The target was a colicin D immunity protein domain-containing protein from Streptomyces, possibly a single domain of it: MGMKLDSGLINRFYLGIRNAGVNHVLITRLDGEQPGQALPSLPATEEVLESHLAGQPPQLLAAAQDFSGALLFTSPGHAVLGETSPFLEKACPEGVDTARARFSRYARRLAGRWPNLPNVATQFFPSHAAWATPGAVDPGSHTARQIGLMRELAAGNIDPYEFSTSWFTERRAAAQDGERTHKHLARILDLVFTTVDDFPPTPALAEPGDLTEDELTRRIRRFLEELDALDASSPQEDNQCPLRTPDLTIATSP

The starting design was a 65-residue minibinder: MSEIEEFNDKIKELAEKYVKQMKKEGEDLEKARKVVKFLQKKLPFFRIKAYISNNPGEEEEEEEE

Folding the sequences together gives this model.
Amino acid sequence: MGMKLDSGLINRFYLGIRNAGVNHVLITRLDGEQPGQALPSLPATEEVLESHLAGQPPQLLAAAQDFSGALLFTSPGHAVLGETSPFLEKACPEGVDTARARFSRYARRLAGRWPNLPNVATQFFPSHAAWATPGAVDPGSHTARQIGLMRELAAGNIDPYEFSTSWFTERRAAAQDGERTHKHLARILDLVFTTVDDFPPTPALAEPGDLTEDELTRRIRRFLEELDALDASSPQEDNQCPLRTPDLTIATSP
Amino acid sequence: MSEIEEFNDKIKELAEKYVKQMKKEGEDLEKARKVVKFLQKKLPFFRIKAYISNNPGEEEEEEEE
Repeated sequence: MGMKLDSGLINRFYLGIRNAGVNHVLITRLDGEQPGQALPSLPATEEVLESHLAGQPPQLLAAAQDFSGALLFTSPGHAVLGETSPFLEKACPEGVDTARARFSRYARRLAGRWPNLPNVATQFFPSHAAWATPGAVDPGSHTARQIGLMRELAAGNIDPYEFSTSWFTERRAAAQDGERTHKHLARILDLVFTTVDDFPPTPALAEPGDLTEDELTRRIRRFLEELDALDASSPQEDNQCPLRTPDLTIATSP
Repeated sequence: MSEIEEFNDKIKELAEKYVKQMKKEGEDLEKARKVVKFLQKKLPFFRIKAYISNNPGEEEEEEEE
């Protein structure tokens, strides 16, 4: 058991691909050298994925054709899922933090069978608490710097092109340092990423249809309003925006 | 090398192989552009976010009974 890719993992991959809106996948063996072998672009249907993934031994890589999501199966006992969003929203519906906690328990229980699993569990090291609201974010973090850059852009204190470059730099550094966000904070920052990705890297490379400086600034202001709202409402609910305005003043007062 | 670094390397290698194949075969330039965009802009943000057991039934049995 665990020596071959199971149907539950295949279903996770399929739902992630479907959620990402991708119609084709690439599937390859990592342990076979096949010089000149073509990489077929396979339709991302449940039947095609099942026929190509079912029962596969380790050393398998499957990816969305646009690389928005992927599954790596290199060792018995586990698989690894990766994304640029929103693949994991459906591939990992329990949430990344829950999956990590379950995997850590699994790795301890199965260490006799799969001695490498505890080492794998530590590689996704939660050196930081996962932050759900802007107020919870460590002020010295790269995540805090991402939010700070958004505020500077909204105030007119940073050029939009400098903002774009700096924001990407801080997001990359946050990932490299293992900083973690979850819930609506993570979702909003992912939407910021998508928005900034639509902005040209320099004025010389701007094309018709690219996001303009004014539109970027306007969208960032809206995201900041959403972020501020998380601090006002996050302790109570998992989803619902407060719909009633008068009751919002029942906070436990200063 | 961590498994996270290996995954990113394998994704990069696959994307590069796919771009090379599409260019050699004269494939749709828009399709190739999306993969080139991934390599140039999005690869540093591609992250391993979940390790999933390949034996899920055993993981859940522990809590039920």

The site spanned a largely hydrophobic sheet of the target and the helices beside it. The binder's first helix laid Phe7, Ile11, Leu14 and Tyr18 across target residues including Leu39, Phe67, Ala70 and Val80. Its second helix reached target Asp197, a loop set Phe45 against target Phe168 and Phe193, and a strand paired with the backbone of target Ala79, Leu81 and Glu83. All structures and binding outcomes here were computed, and none was measured.

The first trial changed binder phenylalanine 38 to glutamine, proline 44 to methionine and phenylalanine 46 to threonine, and the modelled interaction got weaker. The original residues had rested against target Phe67, Arg172 and the stretch from Gly82 to Thr84, respectively. Those contacts disappeared as the binder shifted, plausibly because small or polar replacements could not cover what the rings had. The starting sequence remained the working design.

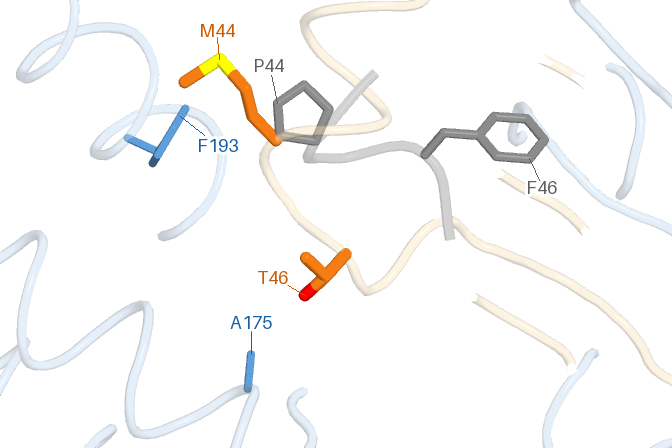
Phenylalanine 46 to threonine and proline 44 to methionine near target Ala175 and Phe193, with the old binder overlaid on the new pose, old side chains gray, new ones orange and target residues blue. In every panel, a dashed line is a polar contact in that particular model; the description keeps to bonds found in a majority of the models.

Changing proline 44 to histidine, lysine 49 to isoleucine and isoleucine 52 to phenylalanine strengthened the modelled interaction. His44 still met target Arg172, while Ile49 kept the backbone bond to target Leu81 and set a nonpolar side chain against Cys92 and Val96. The binder shifted, with Phe52 reaching target Leu110 and binder Tyr51 taking the old place of Ile52 beside target Leu9 and Arg12. A better hydrophobic fit may have helped, though no substitution was isolated. All three entered the working design.

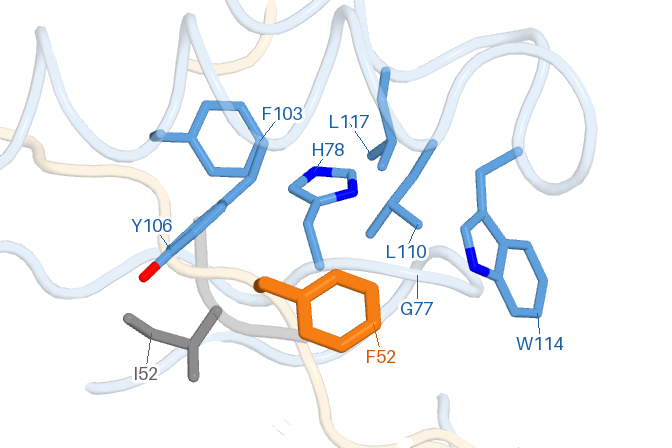
Isoleucine 52 to phenylalanine near target Phe103, Tyr106, Leu110 and Trp114, with the old binder overlaid on the new pose.

With phenylalanine 7 to tyrosine, lysine 10 to glutamate and arginine 33 to tyrosine, the modelled interaction became far weaker. No reliable placement emerged, so the new contacts were unknown. The substitutions brought a hydroxyl to a ring nestled among target Ala70, Leu72 and Val80, reversed a charge beside target Leu30, and removed the salt-bridge partner of target Glu207.

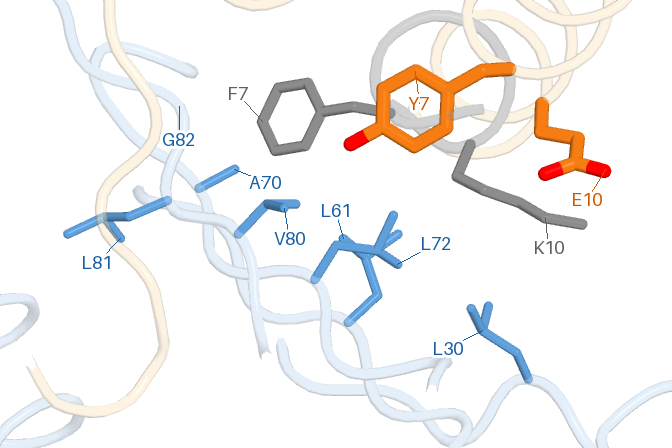
Phenylalanine 7 to tyrosine and lysine 10 to glutamate near target Leu30, Leu72 and Val80, with the variant overlaid on the earlier pose.

Isoleucine 11 to tyrosine, isoleucine 48 to asparagine and alanine 50 to serine also weakened the modelled interaction greatly and left the binder's position uncertain. Ile11 had touched target Phe67 and Ala70, Ile48 target Val80 and Phe124, and Ala50 target Phe103 and Phe124. Each replacement brought a polar group to a nonpolar surface, where shedding water was probably costly.

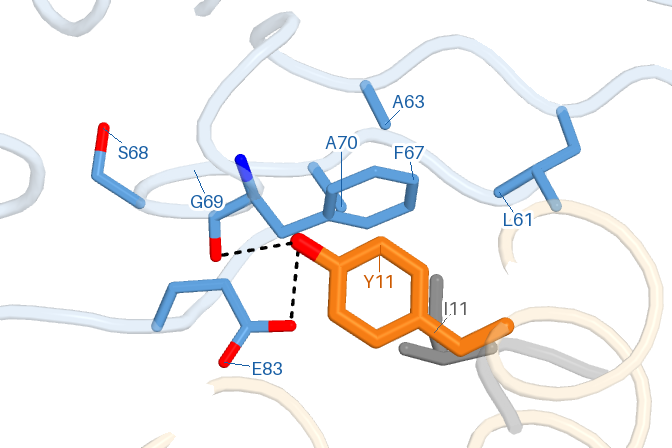
Isoleucine 11 to tyrosine beside target Leu61, Phe67 and Ala70.

The next trial paired phenylalanine 7 to tyrosine with isoleucine 49 to tyrosine, giving a much weaker modelled interaction. Tyr7 gained a hydrogen bond to the backbone of target Gly82 but left Ala70. In the shifted complex, Tyr49 lost the backbone bond to target Leu81 and the contacts with Cys92 and Val96. The added bulk may have disturbed the strand pairing.

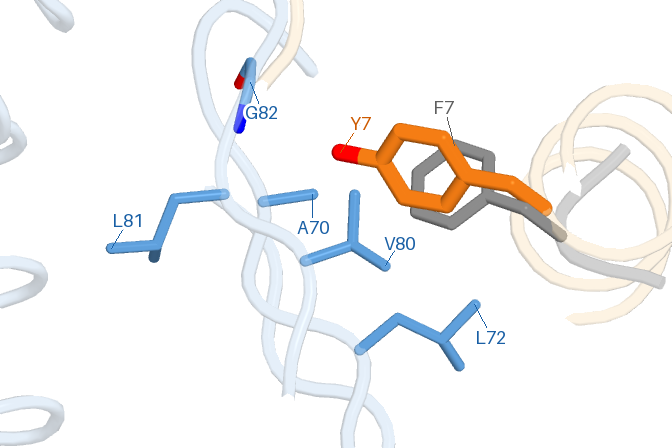
Phenylalanine 7 to tyrosine among target Ala70, Leu72, Val80 and Gly82.

The modelled interaction fell sharply with lysine 41 to leucine, tyrosine 51 to lysine and asparagine 55 to histidine. Leucine could not reproduce the lysine's hydrogen bonds to the backbone of target Val196 and Phe199. Lys51 only grazed target Ala79, whereas the tyrosine had paired with it and met Leu9, Arg12 and Leu81. Position 55 traded target Met3 for Met1 as the binder moved. The losses at 41 and 51 seemed the likelier causes.

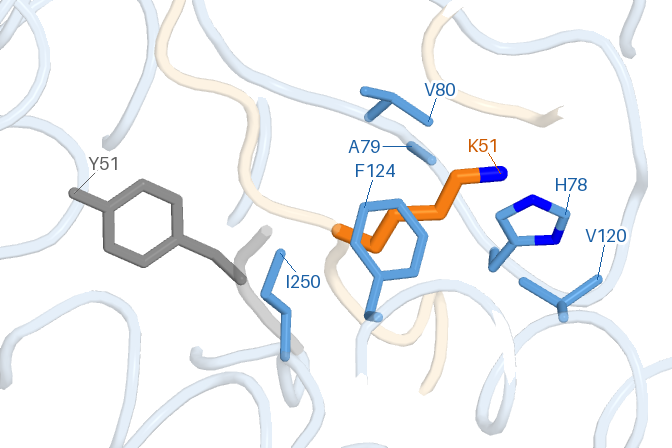
Tyrosine 51 to lysine near target His78, Ala79 and Val80, with the old binder overlaid on the new pose.

Tyrosine 18 to lysine, together with isoleucine 49 to methionine, made the modelled interaction weaker. Met49 preserved the strand bond and the contacts with target Cys92 and Val96. Lys18, however, gave up the ring's hold on target Leu26 and Leu39 and its hydrogen bond to Gln65, making it the more probable source of the decline.

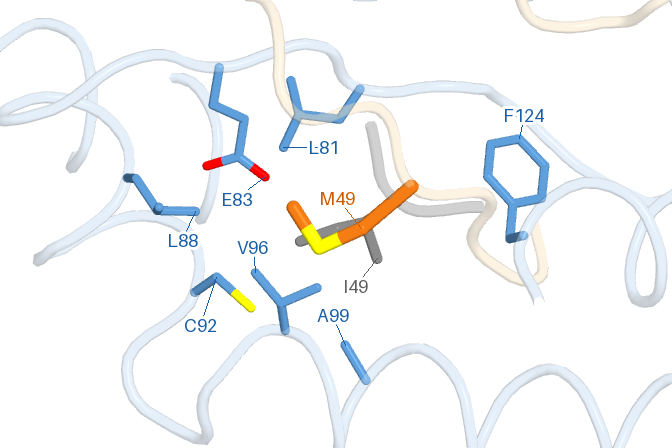
Isoleucine 49 to methionine near target Leu81, Glu83, Cys92 and Val96.

When glutamate 6 went to serine, lysine 17 to valine and glutamate 65 to serine, the modelled interaction weakened greatly. Ser6 lost the glutamate's contact with target Leu72 and its hydrogen bond to Thr74. Val17 settled against target Leu39, and position 65 stayed clear of the target. These modest changes did not explain so large a drop.

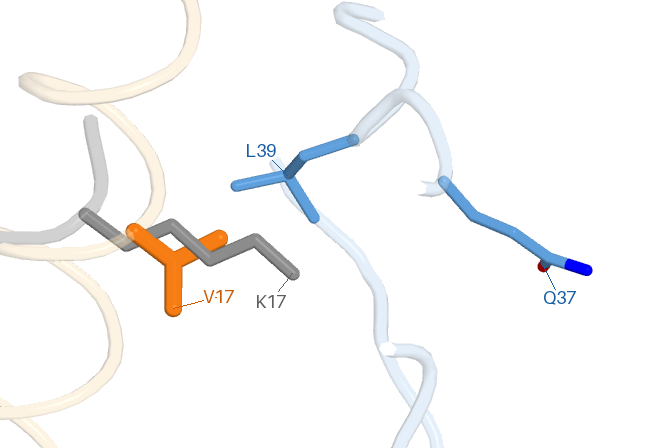
Lysine 17 to valine beside target Gln37 and Leu39.

Phenylalanine 7 to valine and lysine 41 to methionine produced a far weaker modelled interaction, with no dependable arrangement of the complex. Valine was probably too small to span the target surface from Ala70 to Val80. Methionine, like leucine earlier, lacked the side-chain donor with which Lys41 had bonded to the target backbone.

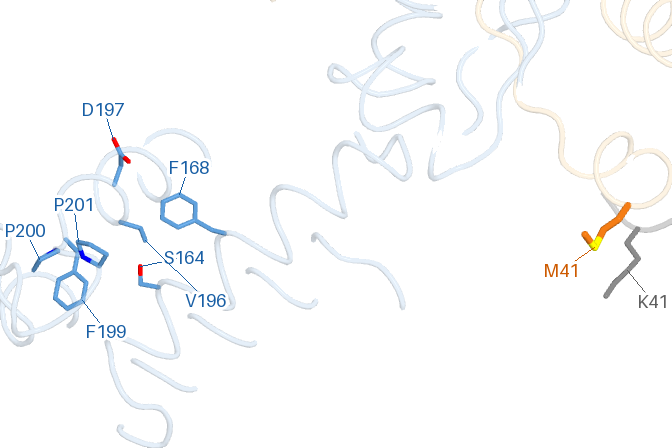
Lysine 41 to methionine near target Phe168, Val196, Phe199 and Pro201.

Serine 2 to histidine, lysine 37 to isoleucine and lysine 42 to histidine left the modelled interaction weaker. His2 gained contact with target Gln123, and Ile37 with target Pro201. However, the salt bridge from binder Lys37 to target Asp210 vanished, and that from Lys42 to target Asp197 became a hydrogen bond. This acidic patch appeared to prefer positive partners.

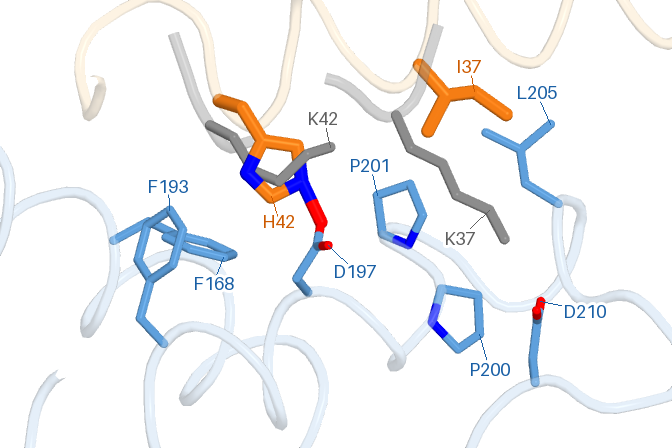
Lysine 42 to histidine and lysine 37 to isoleucine near target Asp197, Pro201 and Asp210.

After glutamate 3 to aspartate and lysine 10 to arginine, the modelled interaction was essentially unchanged. Asp3 kept the hydrogen bond to target His78 and added one to Gln123, while Arg10 lay along target Leu30 and Leu72 as the lysine had. Preserving the charges and main contacts probably explained the tolerance. Neither substitution was carried forward.

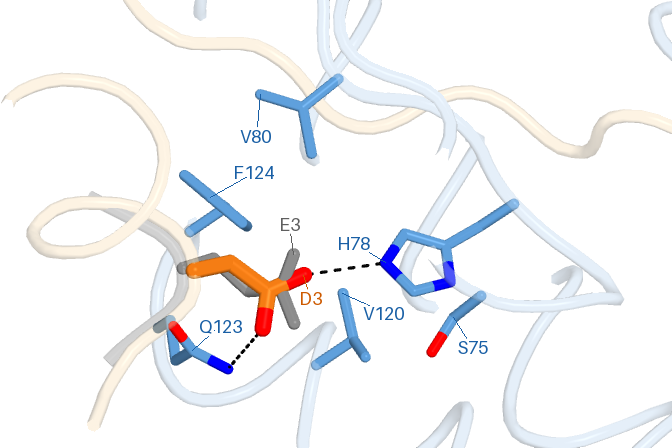
Glutamate 3 to aspartate near target His78, Gln123 and Phe124.

Methionine 1 to serine with alanine 50 to glutamate weakened the modelled interaction severely. Ser1 picked up target Gln123, but Glu50 lost the alanine's fit against target Phe103 and Phe124, and binder Phe52 parted from target Leu110. Together with the earlier serine variant, this suggested that position 50 suited a small nonpolar side chain.

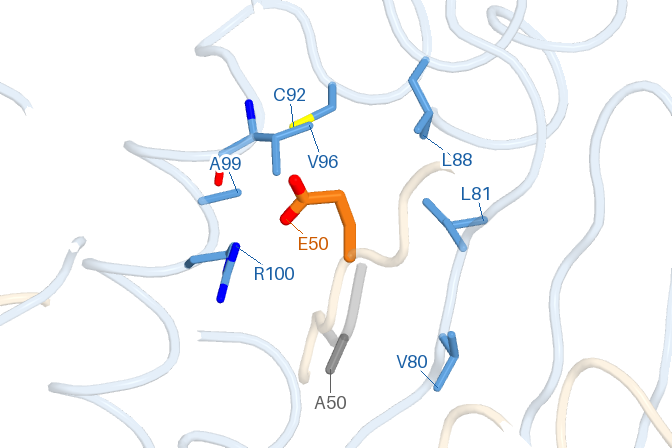
Alanine 50 to glutamate near target Val80, Leu81 and Ala99.

A weaker modelled interaction followed lysine 10 to isoleucine and serine 53 to methionine. Ile10 retained target Leu30 and Leu72. Met53 lost the serine's backbone bond to target Gly77 and its contacts with Phe73 and His78, perhaps because the end of the strand had little room for a long side chain.

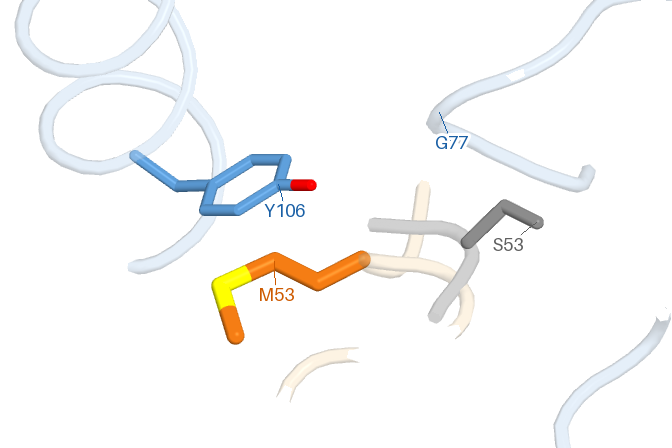
Serine 53 to methionine near target Gly77 and Tyr106, with the old binder overlaid on the new pose.

Phenylalanine 46 to tyrosine and glutamate 61 to tyrosine probably weakened the modelled interaction. Tyr46 left target Gly69 and the Gly82 to Thr84 stretch and hydrogen-bonded to Asp190 instead, while neighboring binder Phe45 lost target Phe168. Position 61 made no lasting contact in either form. The new bond may not have repaid the displacement of the loop.

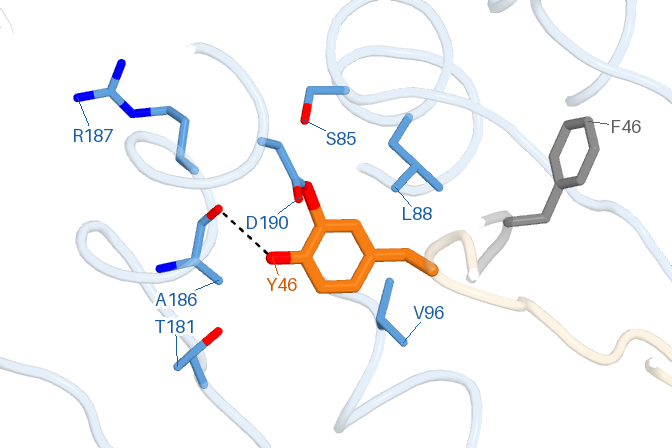
Phenylalanine 46 to tyrosine near target Arg187 and Asp190, with the old binder overlaid on the new pose.

Lysine 17 to arginine and lysine 41 to arginine made the modelled interaction stronger. Where Lys17 had only brushed the target, Arg17 lay against Leu39 and hydrogen-bonded to Thr28 and the backbone of Gln37. Arg41 kept target Phe168, Pro201 and the Phe199 backbone bond, and exchanged the Val196 bond for one to Ser164. Arginine's reach and broad hydrogen-bonding group plausibly helped, though the individual shares were unknown. Both joined the working design.

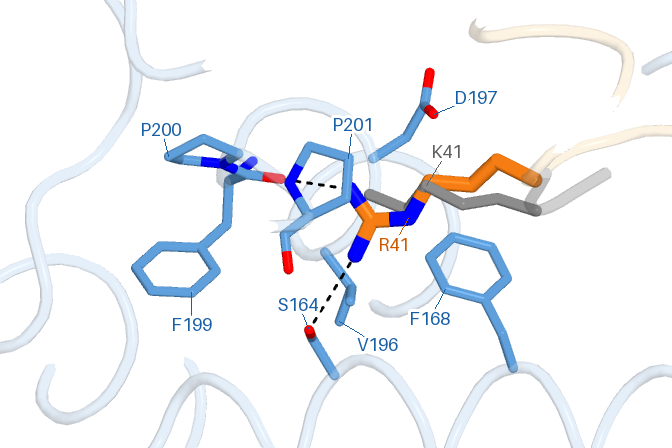
Lysine 41 to arginine near target Ser164, Phe168, Phe199 and Pro201.

The modelled interaction weakened with proline 56 to phenylalanine and glutamate 63 to phenylalanine. Pro56, in the binder's third helix, had rested on target Tyr106, whereas Phe56 merely skimmed target Met1. Position 63 remained away from the target. Binder Arg41 also lost its bond to target Ser164, a distant effect the local contacts did not explain.

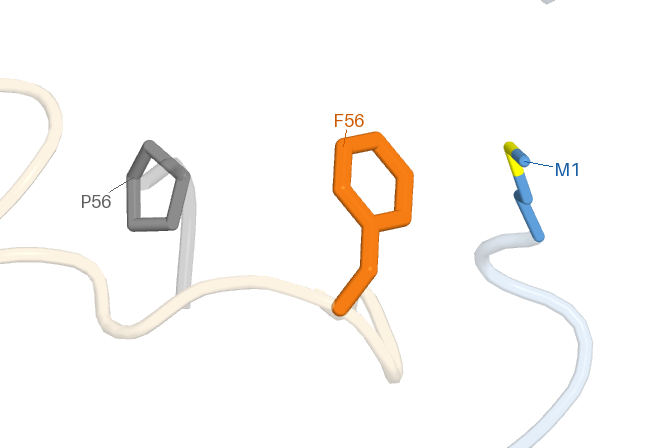
Proline 56 to phenylalanine beside target Met1.

Serine 2 to leucine and isoleucine 11 to phenylalanine gave a far weaker modelled interaction. Leu2 gained target Gln123 and Phe11 still touched target Phe67 and Ala70, but binder Phe46 lost target Phe67. Crowding by a ring at 11 would also fit the earlier tyrosine variant, although the contacts alone did not account for the size of the loss.

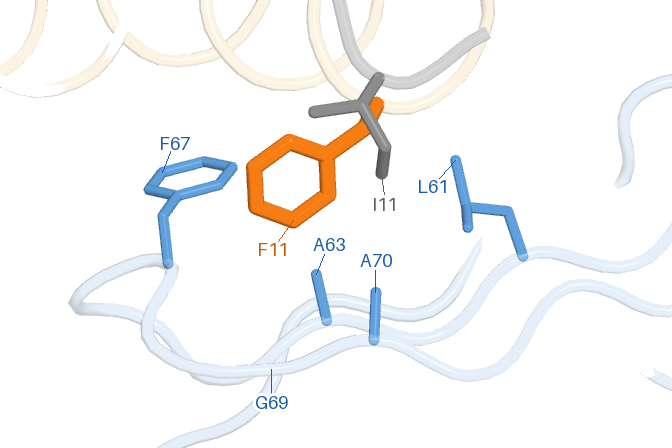
Isoleucine 11 to phenylalanine near target Leu61, Phe67 and Ala70.

With phenylalanine 38 to leucine and glutamate 60 to valine, the modelled interaction got weaker. Leu38, like glutamine before it, did not hold target Phe67, suggesting that the ring's reach mattered. Val60 also gave up a salt bridge to target Arg109.

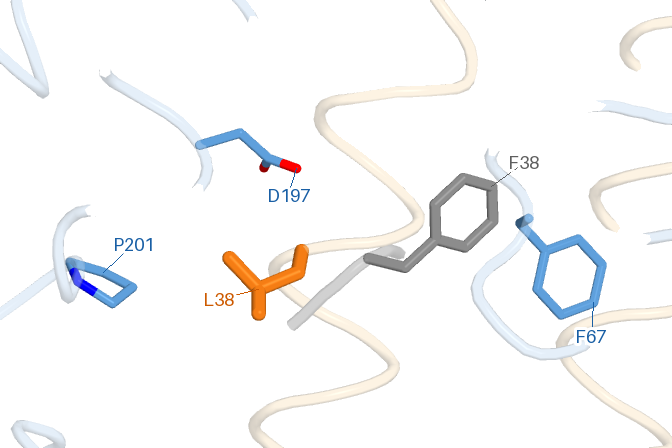
Phenylalanine 38 to leucine near target Phe67, Asp197 and Pro201.

The best design overall carried His44, Ile49 and Phe52 from the second trial and Arg17 and Arg41 from the fifteenth. Its modelled interaction was far stronger than at the start, and its interface was predicted with confidence: MSEIEEFNDKIKELAERYVKQMKKEGEDLEKARKVVKFLQRKLHFFRIIAYFSNNPGEEEEEEEE

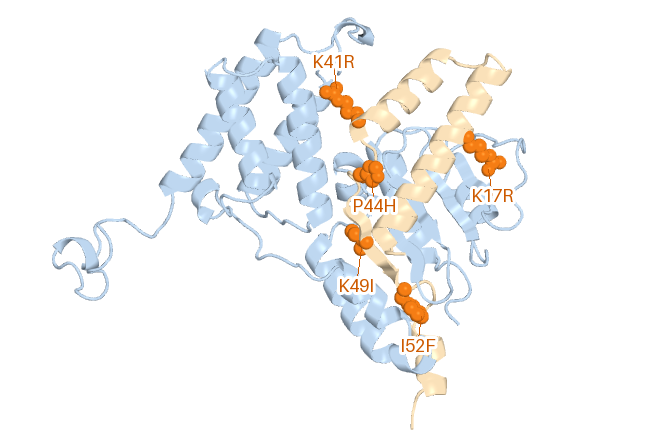
The whole final complex, with the target pale blue, the binder pale orange and side chains that differ from the start as orange spheres.

Because substitutions always came in groups, the preferences at single positions remained inferences. The predictions favored a close-fitting hydrophobic center, with binder Phe7 over target Ala70, Leu72 and Val80, and binder Ile11, Leu14, Phe38 and Phe46 around target Phe67. Binder Tyr18 covered target Leu39, and binder Phe45 met target Phe168 and Phe193. They also favored a strand paired with target Ala79, Leu81 and Glu83, carrying isoleucine at 48 and 49, alanine at 50, aromatic rings at 51 and 52, and a small serine at 53.

Around that center, the predictions favored long, positive hydrogen-bond donors, with binder Arg17 reaching target Thr28 and Arg41 reaching target Ser164 and the Phe199 backbone. Binder Lys42 suited target Asp197, and an acidic residue at 3 suited target His78. They argued against resizing Phe7 or adding a hydroxyl to it, rings at 11, polar groups at 48 or 50, nonpolar replacements at 41, and giving up the rings at 18, 38 or 51.